Side-chain changes in a minibinder against a HigA antidote protein

The target was a bacterial addiction module antidote protein of the HigA family, and the binder was a 92-residue minibinder. All structures and binding outcomes described here were predicted by computer, and none was measured.

Target sequence: MTRSSVTGLDPVHPGEVLGEEFLLPLGLSAAELARRVGVPANRISDIVAGQRSVTGDTAQRLAAALGTSAEFWKNLQKGWELAVARRE

Starting design: SQKEIEKAVKAVLKRFKAATKLRRELYRRGGSLNEEVKKLRGMFGDIYNLFLLFPGMSQEEQKAAVEELNKKTDEYIAAVKAFKKEVEAAAQ

In silico complex, binder last:
């Protein structure tokens, strides 16, 4: 088993959580979120597509806009990176 | 025991996932209540974060985390149910 079975919570790219649990339910586009947090549109869209990591700066901006902690986004990214490393 | 801890964390994860599914459905139906939606997002994130950290905790930390997860998940379920009542009342 290449991922933790202790909780049953499968690691996913932070962009999947951002898209599925935040953007889609709010009816908010990646471009619209990017405007709200003051970053280029492609930074958010690339994260949602799973093609860009969530940095510390982006984590803080998402937290402020979405109501989570910054640690939530950082821990999602870290969990994903560990899962990818175990697969390789 | 470690088996009891693992059983308990999986049980609370199931409850958390069910509440999150209801939360998502309610957003689509009545997302005009932005402050409550932001509060629910915060609760979701806090609980999710504890699940992410859980495998790296010591056994004693995991025991305490299960208690905290159950408490936070109870509060989250109650908040989602309260939001559901507001959405249903607005549709009347």
């Amino acid at each position: 088993m290449t991922r933790s079975s202790v909780t049953g919570l499968d690691p996913v790219h932070p962009g999947e959580v951002l898209g599925e649990e935040f953007l889609l339910p709010l009816g908010l586009s990646a471009a619209e979120l990017a405007r709200r947090v003051g970053v280029p549109a492609n930074r958010i869209s690339d994260i949602v597509a799973g093609q860009r990591s969530v940095t510390g700066d982006t984590a803080q901006r998402l937290a402020a806009a979405l109501g989570t902690s910054a640690e939530f986004w950082k821990n999602l990214q870290k969990g994903w990176e560990l899962a990818v490393a175990r697969r390789e | 025991s470690q088996k009891e801890i693992e059983k308990a964390v999986k049980a609370v994860l199931k409850r958390f996932k069910a509440a999150t599914k209801l939360r998502r459905e309610l957003y689509r139906r009545g997302g005009s209540l932005n402050e409550e939606v932001k509060k629910l997002r915060g609760m979701f994130g806090d609980i999710y974060n504890l699940f992410l950290l859980f495998p790296g905790m010591s056994q004693e930390e995991q025991k305490a985390a299960v208690e905290e997860l159950n408490k936070k998940t109870d509060e989250y379920i109650a908040a989602v149910k309260a939001f559901k009542k507001e959405v249903e009342a607005a549709a009347q």

The starting design rested on the target through two helices. From helix 1, Glu6, Val9, Lys10 and Leu13 lay along the target's Val6–Gly8 loop segment, Arg23 and Arg24 formed salt bridges with target Glu21, and Tyr27 leaned on target Pro25. From helix 2, Arg41, Phe44, Tyr48, Phe51 and Leu52 covered a largely hydrophobic surface that included target Leu9, Phe22, Leu26, Leu66, Phe72 and Leu76. Each step was made on, and compared with, the best design so far, called the baseline.

1. Tyr48Val changed a helix 2 residue whose ring lay against target Leu9, Phe72 and Leu76. The variant showed greatly reduced predicted binding. No reliable bound arrangement emerged, so the valine's contacts were unknown. A short, branched side chain probably could not span the hydrophobic patch that the ring had covered. Tyr48 was retained.

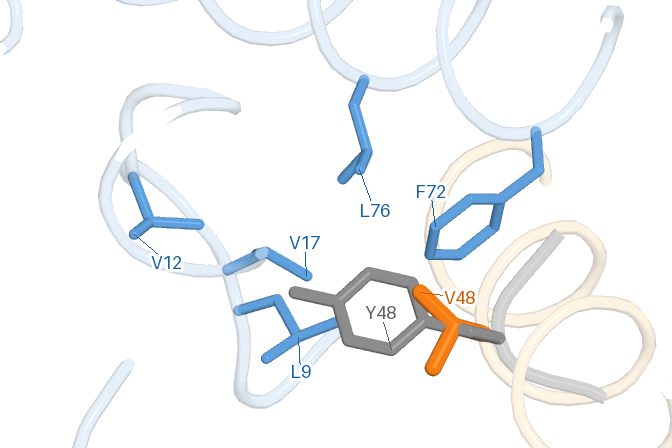
Binder change Tyr48Val, with the old side chain in gray, the new one in orange, and target Leu9, Val12, Val17, Phe72 and Leu76 in blue. Here and below, any dashes link polar atoms that lie close in one sampled model; the text counts only contacts that most of the models share.

2. Val9Leu lengthened a helix 1 side chain that touched target Thr7. After this change, the binder was predicted to suffer a large loss in affinity relative to the baseline. The variant could not be placed on the target with confidence. Both residues are hydrophobic, which suggested a problem of shape, perhaps too little room for leucine beside the target loop. The change was dropped.

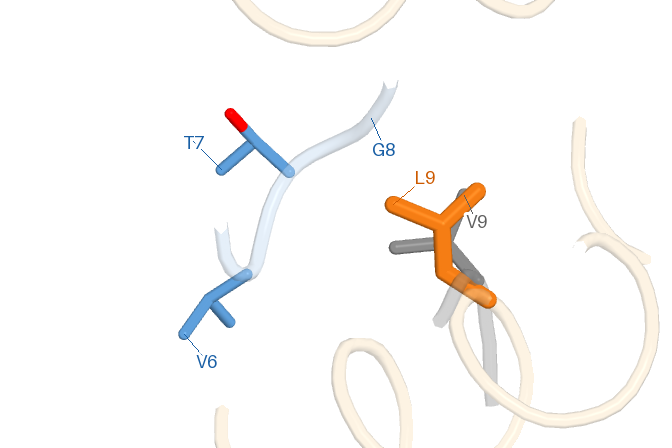
Binder change Val9Leu beside target Val6, Thr7 and Gly8.

3. Thr20His/Pro55Ser altered both helices, at a threonine that grazed target Glu21 and a proline that rested on target Ser4. In this mutant, predicted binding was sharply diminished, and the bound position was uncertain. Histidine may have crowded the interface, or serine may have lacked the packing and rigidity of proline, but the two effects could not be separated. The starting design remained the baseline.

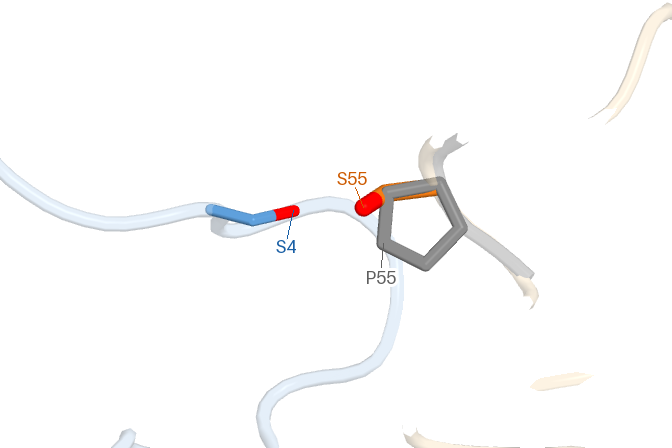
Binder change Pro55Ser near target Ser4, with the variant laid onto the earlier design's pose.

4. Thr20Ser removed a methyl group from the same helix 1 residue at the margin of target Glu21. Compared with the baseline, the variant was predicted to bind far more tightly. Serine still made only glancing contact with that glutamate, and binder Phe51 eased away from target Leu9, so the contacts did not explain the gain. A preference for a small residue here would fit both this step and the histidine variant. Thr20Ser was carried forward.

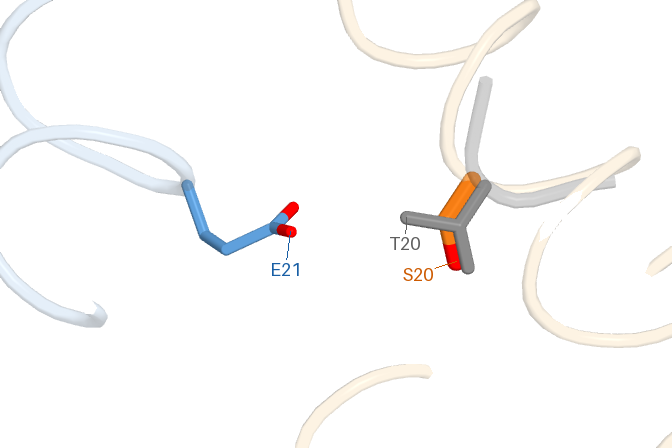
Binder change Thr20Ser next to target Glu21.

5. Arg24Tyr replaced a helix 1 arginine that lay against target Glu21 and Pro25 and formed a salt bridge with the glutamate. The prediction made this a much looser binder than the baseline, with no dependable model of the complex. Tyrosine offers packing surface but no positive charge, so loss of the salt bridge was a plausible cause, as was the bulk of a rigid ring. Arg24 stayed.

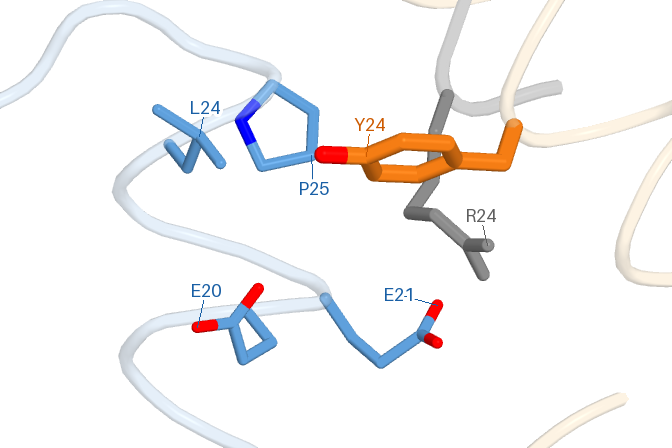
Binder change Arg24Tyr with target Glu20, Glu21, Leu24 and Pro25.

6. Phe51Ser/Leu52Asp changed neighbors on helix 2. In the baseline, Phe51 lightly brushed target Thr7 and Leu9, while Leu52 sat against target Asn75 and Leu76. Computed affinity worsened greatly, and the new contacts could not be assigned. The pair probably stripped hydrophobic cover from the target and put a charge beside its Leu76, where shedding water would be costly. Neither change could be blamed alone, and neither was kept.

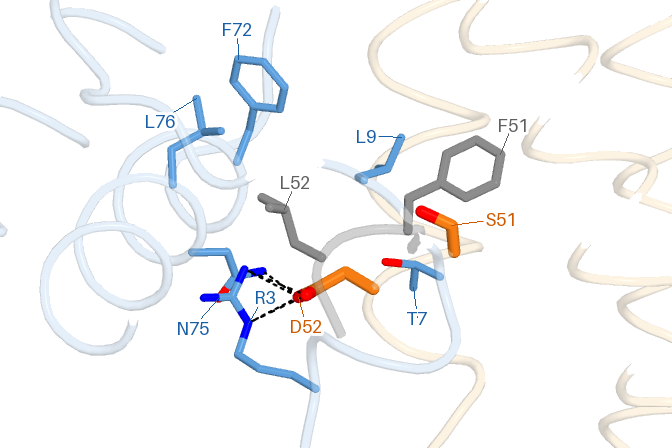
Binder changes Phe51Ser/Leu52Asp with target Arg3, Thr7, Leu9, Phe72, Asn75 and Leu76.

7. Lys39Glu reversed the charge of a helix 2 residue that had no lasting contact with the target. The variant showed essentially unchanged predicted binding. Glutamate likewise found no partner, and elsewhere binder Leu33 lost contact with target Arg36. Position 39 appeared to lie outside the interface, where either charge was acceptable. The baseline kept Lys39.

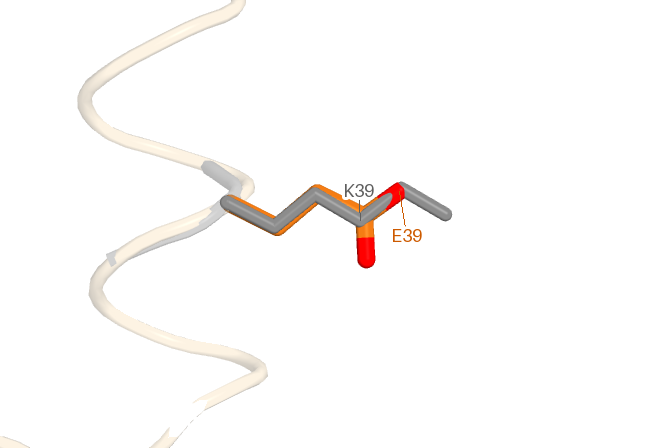
Binder change Lys39Glu, with no target residue close enough to be drawn.

8. Ser32Val/Arg41Asn combined a change in the binder's loop with one in helix 2. Ser32 had only skimmed target Leu26, whereas Arg41 had lain across target Phe22, Leu26 and Leu66 and hydrogen-bonded to the backbone of the last. After these changes, the binder was predicted to gain affinity over the baseline. Val32 remained at the fringe of target Leu26, and Asn41 kept the backbone hydrogen bond and the contact with target Phe22. Binder Arg28 now met target Pro25 and formed a backbone-to-backbone hydrogen bond with it, while binder Leu33 reached target Leu66. In exchange, binder Lys38 lost a hydrogen bond to the backbone of target Ala64, and binder Asn49 left target Phe72. The shorter asparagine may have let the loop region settle closer, although the valine could also have contributed. Both changes joined Thr20Ser in the baseline.

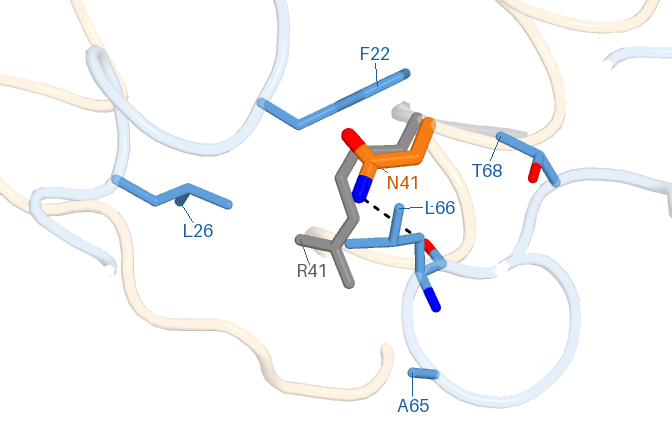
Binder change Arg41Asn among target Phe22, Leu26, Ala65, Leu66 and Thr68.

9. Arg23Gly/Leu33Val shortened two binder residues. Arg23, in helix 1, had held target Glu21 through a salt bridge and a hydrogen bond to its backbone, and Leu33, in the loop, had touched target Arg36 and Leu66. In this mutant, modelled binding was diminished. Gly23 made no stable contact, and Val33 reached only target Leu66. Binder Gly30 and Gly31 gained backbone hydrogen bonds to target Leu26, and Gly31 also to target Arg36, but binder Arg28 and Val37 lost their hold on target Pro25 and Leu26, respectively. The new bonds apparently did not offset the lost charge pairing and packing, and glycine may also have loosened the helix. Both changes were discarded.

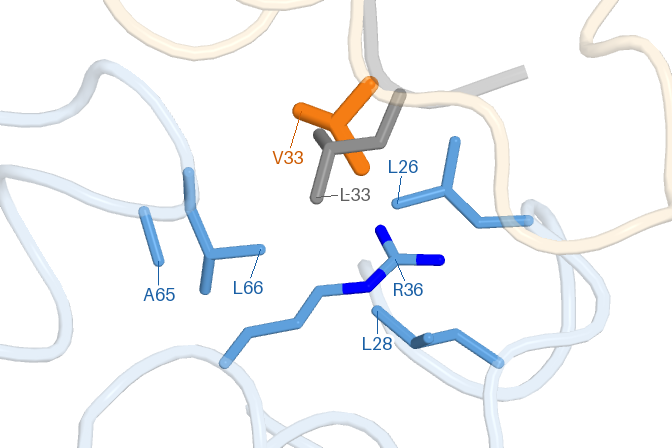
Binder change Leu33Val with target Leu26, Leu28, Arg36, Ala65 and Leu66.

10. Glu6Arg/Arg23Lys changed two helix 1 residues, the first resting on target Val6 and the second bonded to target Glu21. The variant and the baseline were predicted to bind about equally. Each new side chain made only marginal contact with its former partner. The specific bonds of binder Arg23 therefore seemed dispensable when a positive charge stayed nearby, though compensation by Arg6 could not be excluded. The baseline was unchanged.

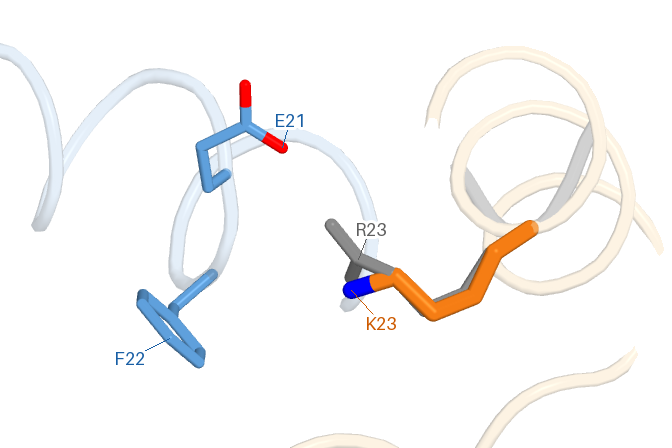
Binder change Arg23Lys beside target Glu21 and Phe22.

11. Arg24Lys exchanged one basic residue for another at the helix 1 position touching target Glu21 and Pro25. The change was expected to leave the binder neither tighter nor looser. Lysine preserved both contacts and the salt bridge. Taken with the tyrosine variant, this suggested that the site called for a flexible, positive side chain, which need not be arginine. Arg24 remained in the baseline.

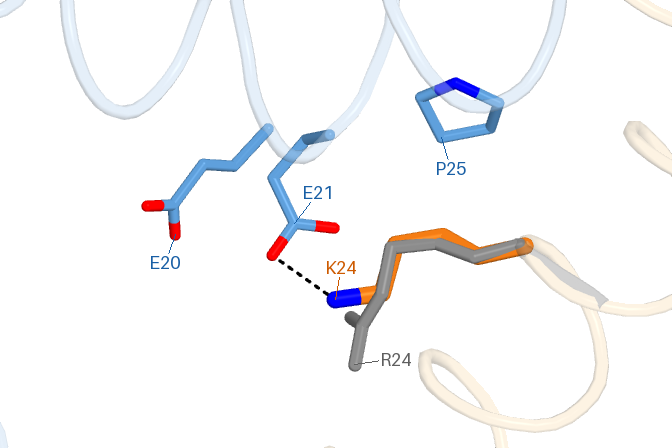
Binder change Arg24Lys with target Glu20, Glu21 and Pro25.

12. Phe51Leu replaced a helix 2 ring that, in the current baseline, lay against target Leu9. Computed affinity was maintained. Leucine kept that contact, while binder Val9 gained one with target Val6 and binder Leu33 one with target Leu28. An aliphatic side chain thus seemed sufficient to cover this nonpolar spot. The change was not carried forward.

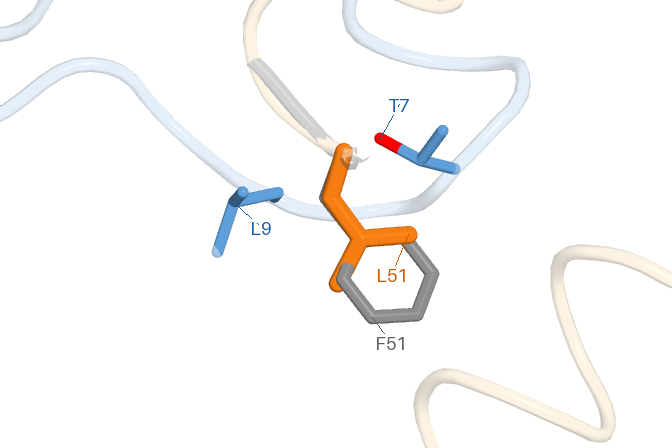
Binder change Phe51Leu near target Thr7 and Leu9.

13. Val37Met/Lys38Met altered the early part of helix 2, where Val37 touched target Leu26 and Lys38 lay along target Leu66 and Gly67. The variant showed about the same predicted binding as the baseline. Met38 kept the lysine's contacts, Met37 only brushed target Leu26, and binder Leu33 shifted from target Arg36 and Leu66 to target Leu26. Position 38 probably contributed through the length of its side chain more than its charge. Neither change was adopted.

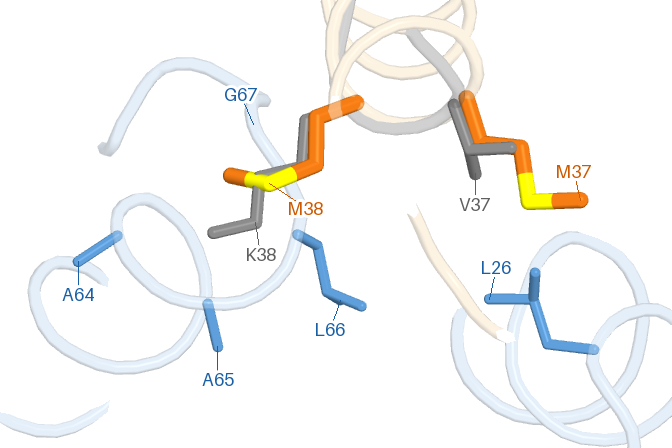
Binder changes Val37Met/Lys38Met with target Leu26, Ala64, Ala65, Leu66 and Gly67.

14. Arg23Glu/Asn41Ile replaced the helix 1 arginine paired with target Glu21 and the helix 2 asparagine that touched target Phe22 and bonded to the backbone of target Leu66. After these changes, the binder was predicted to lose affinity. Glu23 had no consistent contact, and Ile41 lay against target Phe22 and Leu66 without the hydrogen bond. Binder Lys38 also left target Gly67, while binder Leu33 reached target Leu28. Repulsion between the glutamates, the missing hydrogen bond, or both could have caused the loss. The baseline stood.

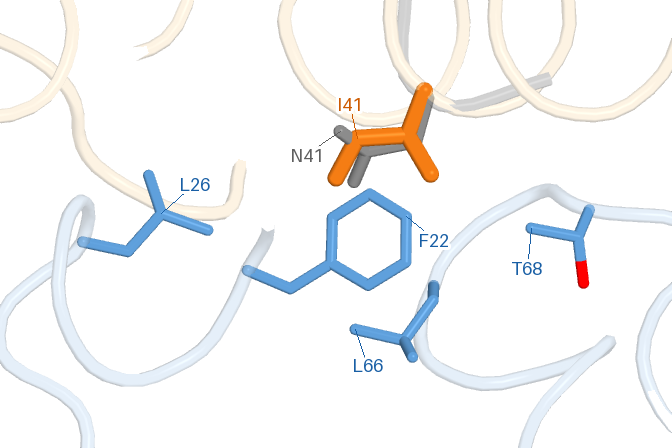
Binder change Asn41Ile among target Phe22, Leu26, Leu66 and Thr68.

15. Asp46Ala trimmed a helix 2 residue that only just reached target Ser69. In this mutant, predicted binding was preserved. Alanine made no persistent contact, suggesting that the carboxylate had added little at the rim of the interface. The baseline retained Asp46.

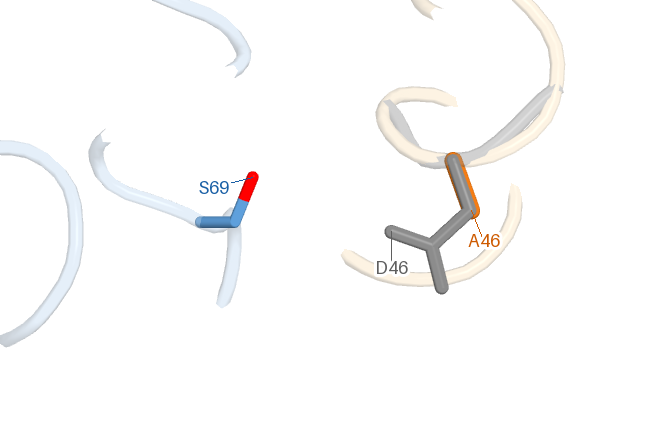
Binder change Asp46Ala near target Ser69.

16. Asn49Asp placed a charge on a helix 2 residue that hydrogen-bonded to target Asn75. Set against the baseline, the variant was predicted to bind about as tightly. Aspartate kept the hydrogen bond and also nestled against that target residue, probably because it resembles asparagine in size and can likewise accept a hydrogen bond. The change was not taken up.

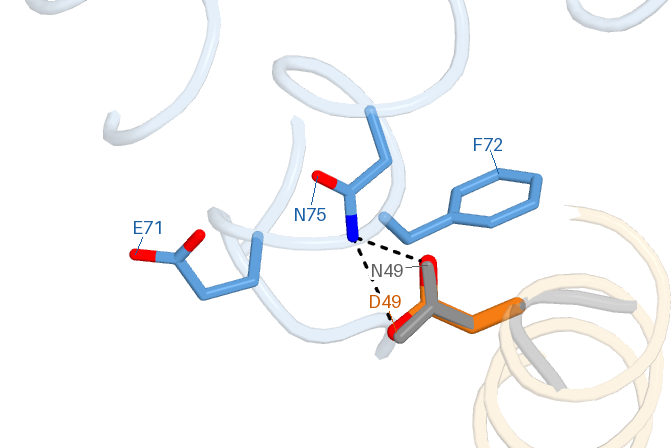
Binder change Asn49Asp with target Glu71, Phe72 and Asn75.

The best design of the series carried Thr20Ser/Ser32Val/Arg41Asn. It was predicted to bind far better than the starting design, and its interface was modelled with confidence.

Final design: SQKEIEKAVKAVLKRFKAASKLRRELYRRGGVLNEEVKKLNGMFGDIYNLFLLFPGMSQEEQKAAVEELNKKTDEYIAAVKAFKKEVEAAAQ

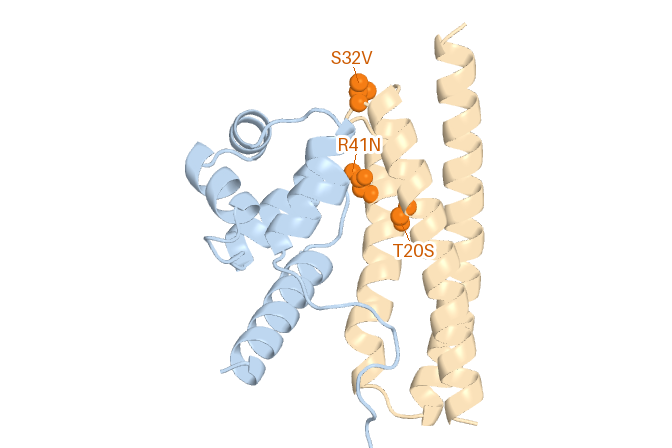
The whole final complex, with the target in pale blue, the binder in pale orange, and the changed binder side chains Ser20, Val32 and Asn41 as orange spheres.

Taken together, the predictions favored a binder that covered the target's Leu9, Phe72 and Leu76 with large hydrophobic side chains: tyrosine at binder position 48, phenylalanine or leucine at 51, and leucine at 52. They also favored positive charge facing target Glu21, with arginine or lysine at binder position 24 and, on the evidence of paired changes only, at 23. Compact residues suited two other binder sites, valine at 9 and serine at 20. Asparagine at 41, hydrogen-bonded to the backbone of target Leu66, was favored in combination with valine at 32. Binder Tyr27, Phe44 and Phe54 also lined the interface but were never varied, while positions 6, 37, 38, 39, 46 and 49 tolerated the changes tried.

The predictions disfavored shrinking binder Tyr48 to valine, enlarging Val9 to leucine, and putting tyrosine at 24. Paired changes also argued against polar residues at 51 and 52 together, histidine at 20 with serine at 55, and giving up the positive charge at 23 along with either the leucine at 33 or the hydrogen bond at 41.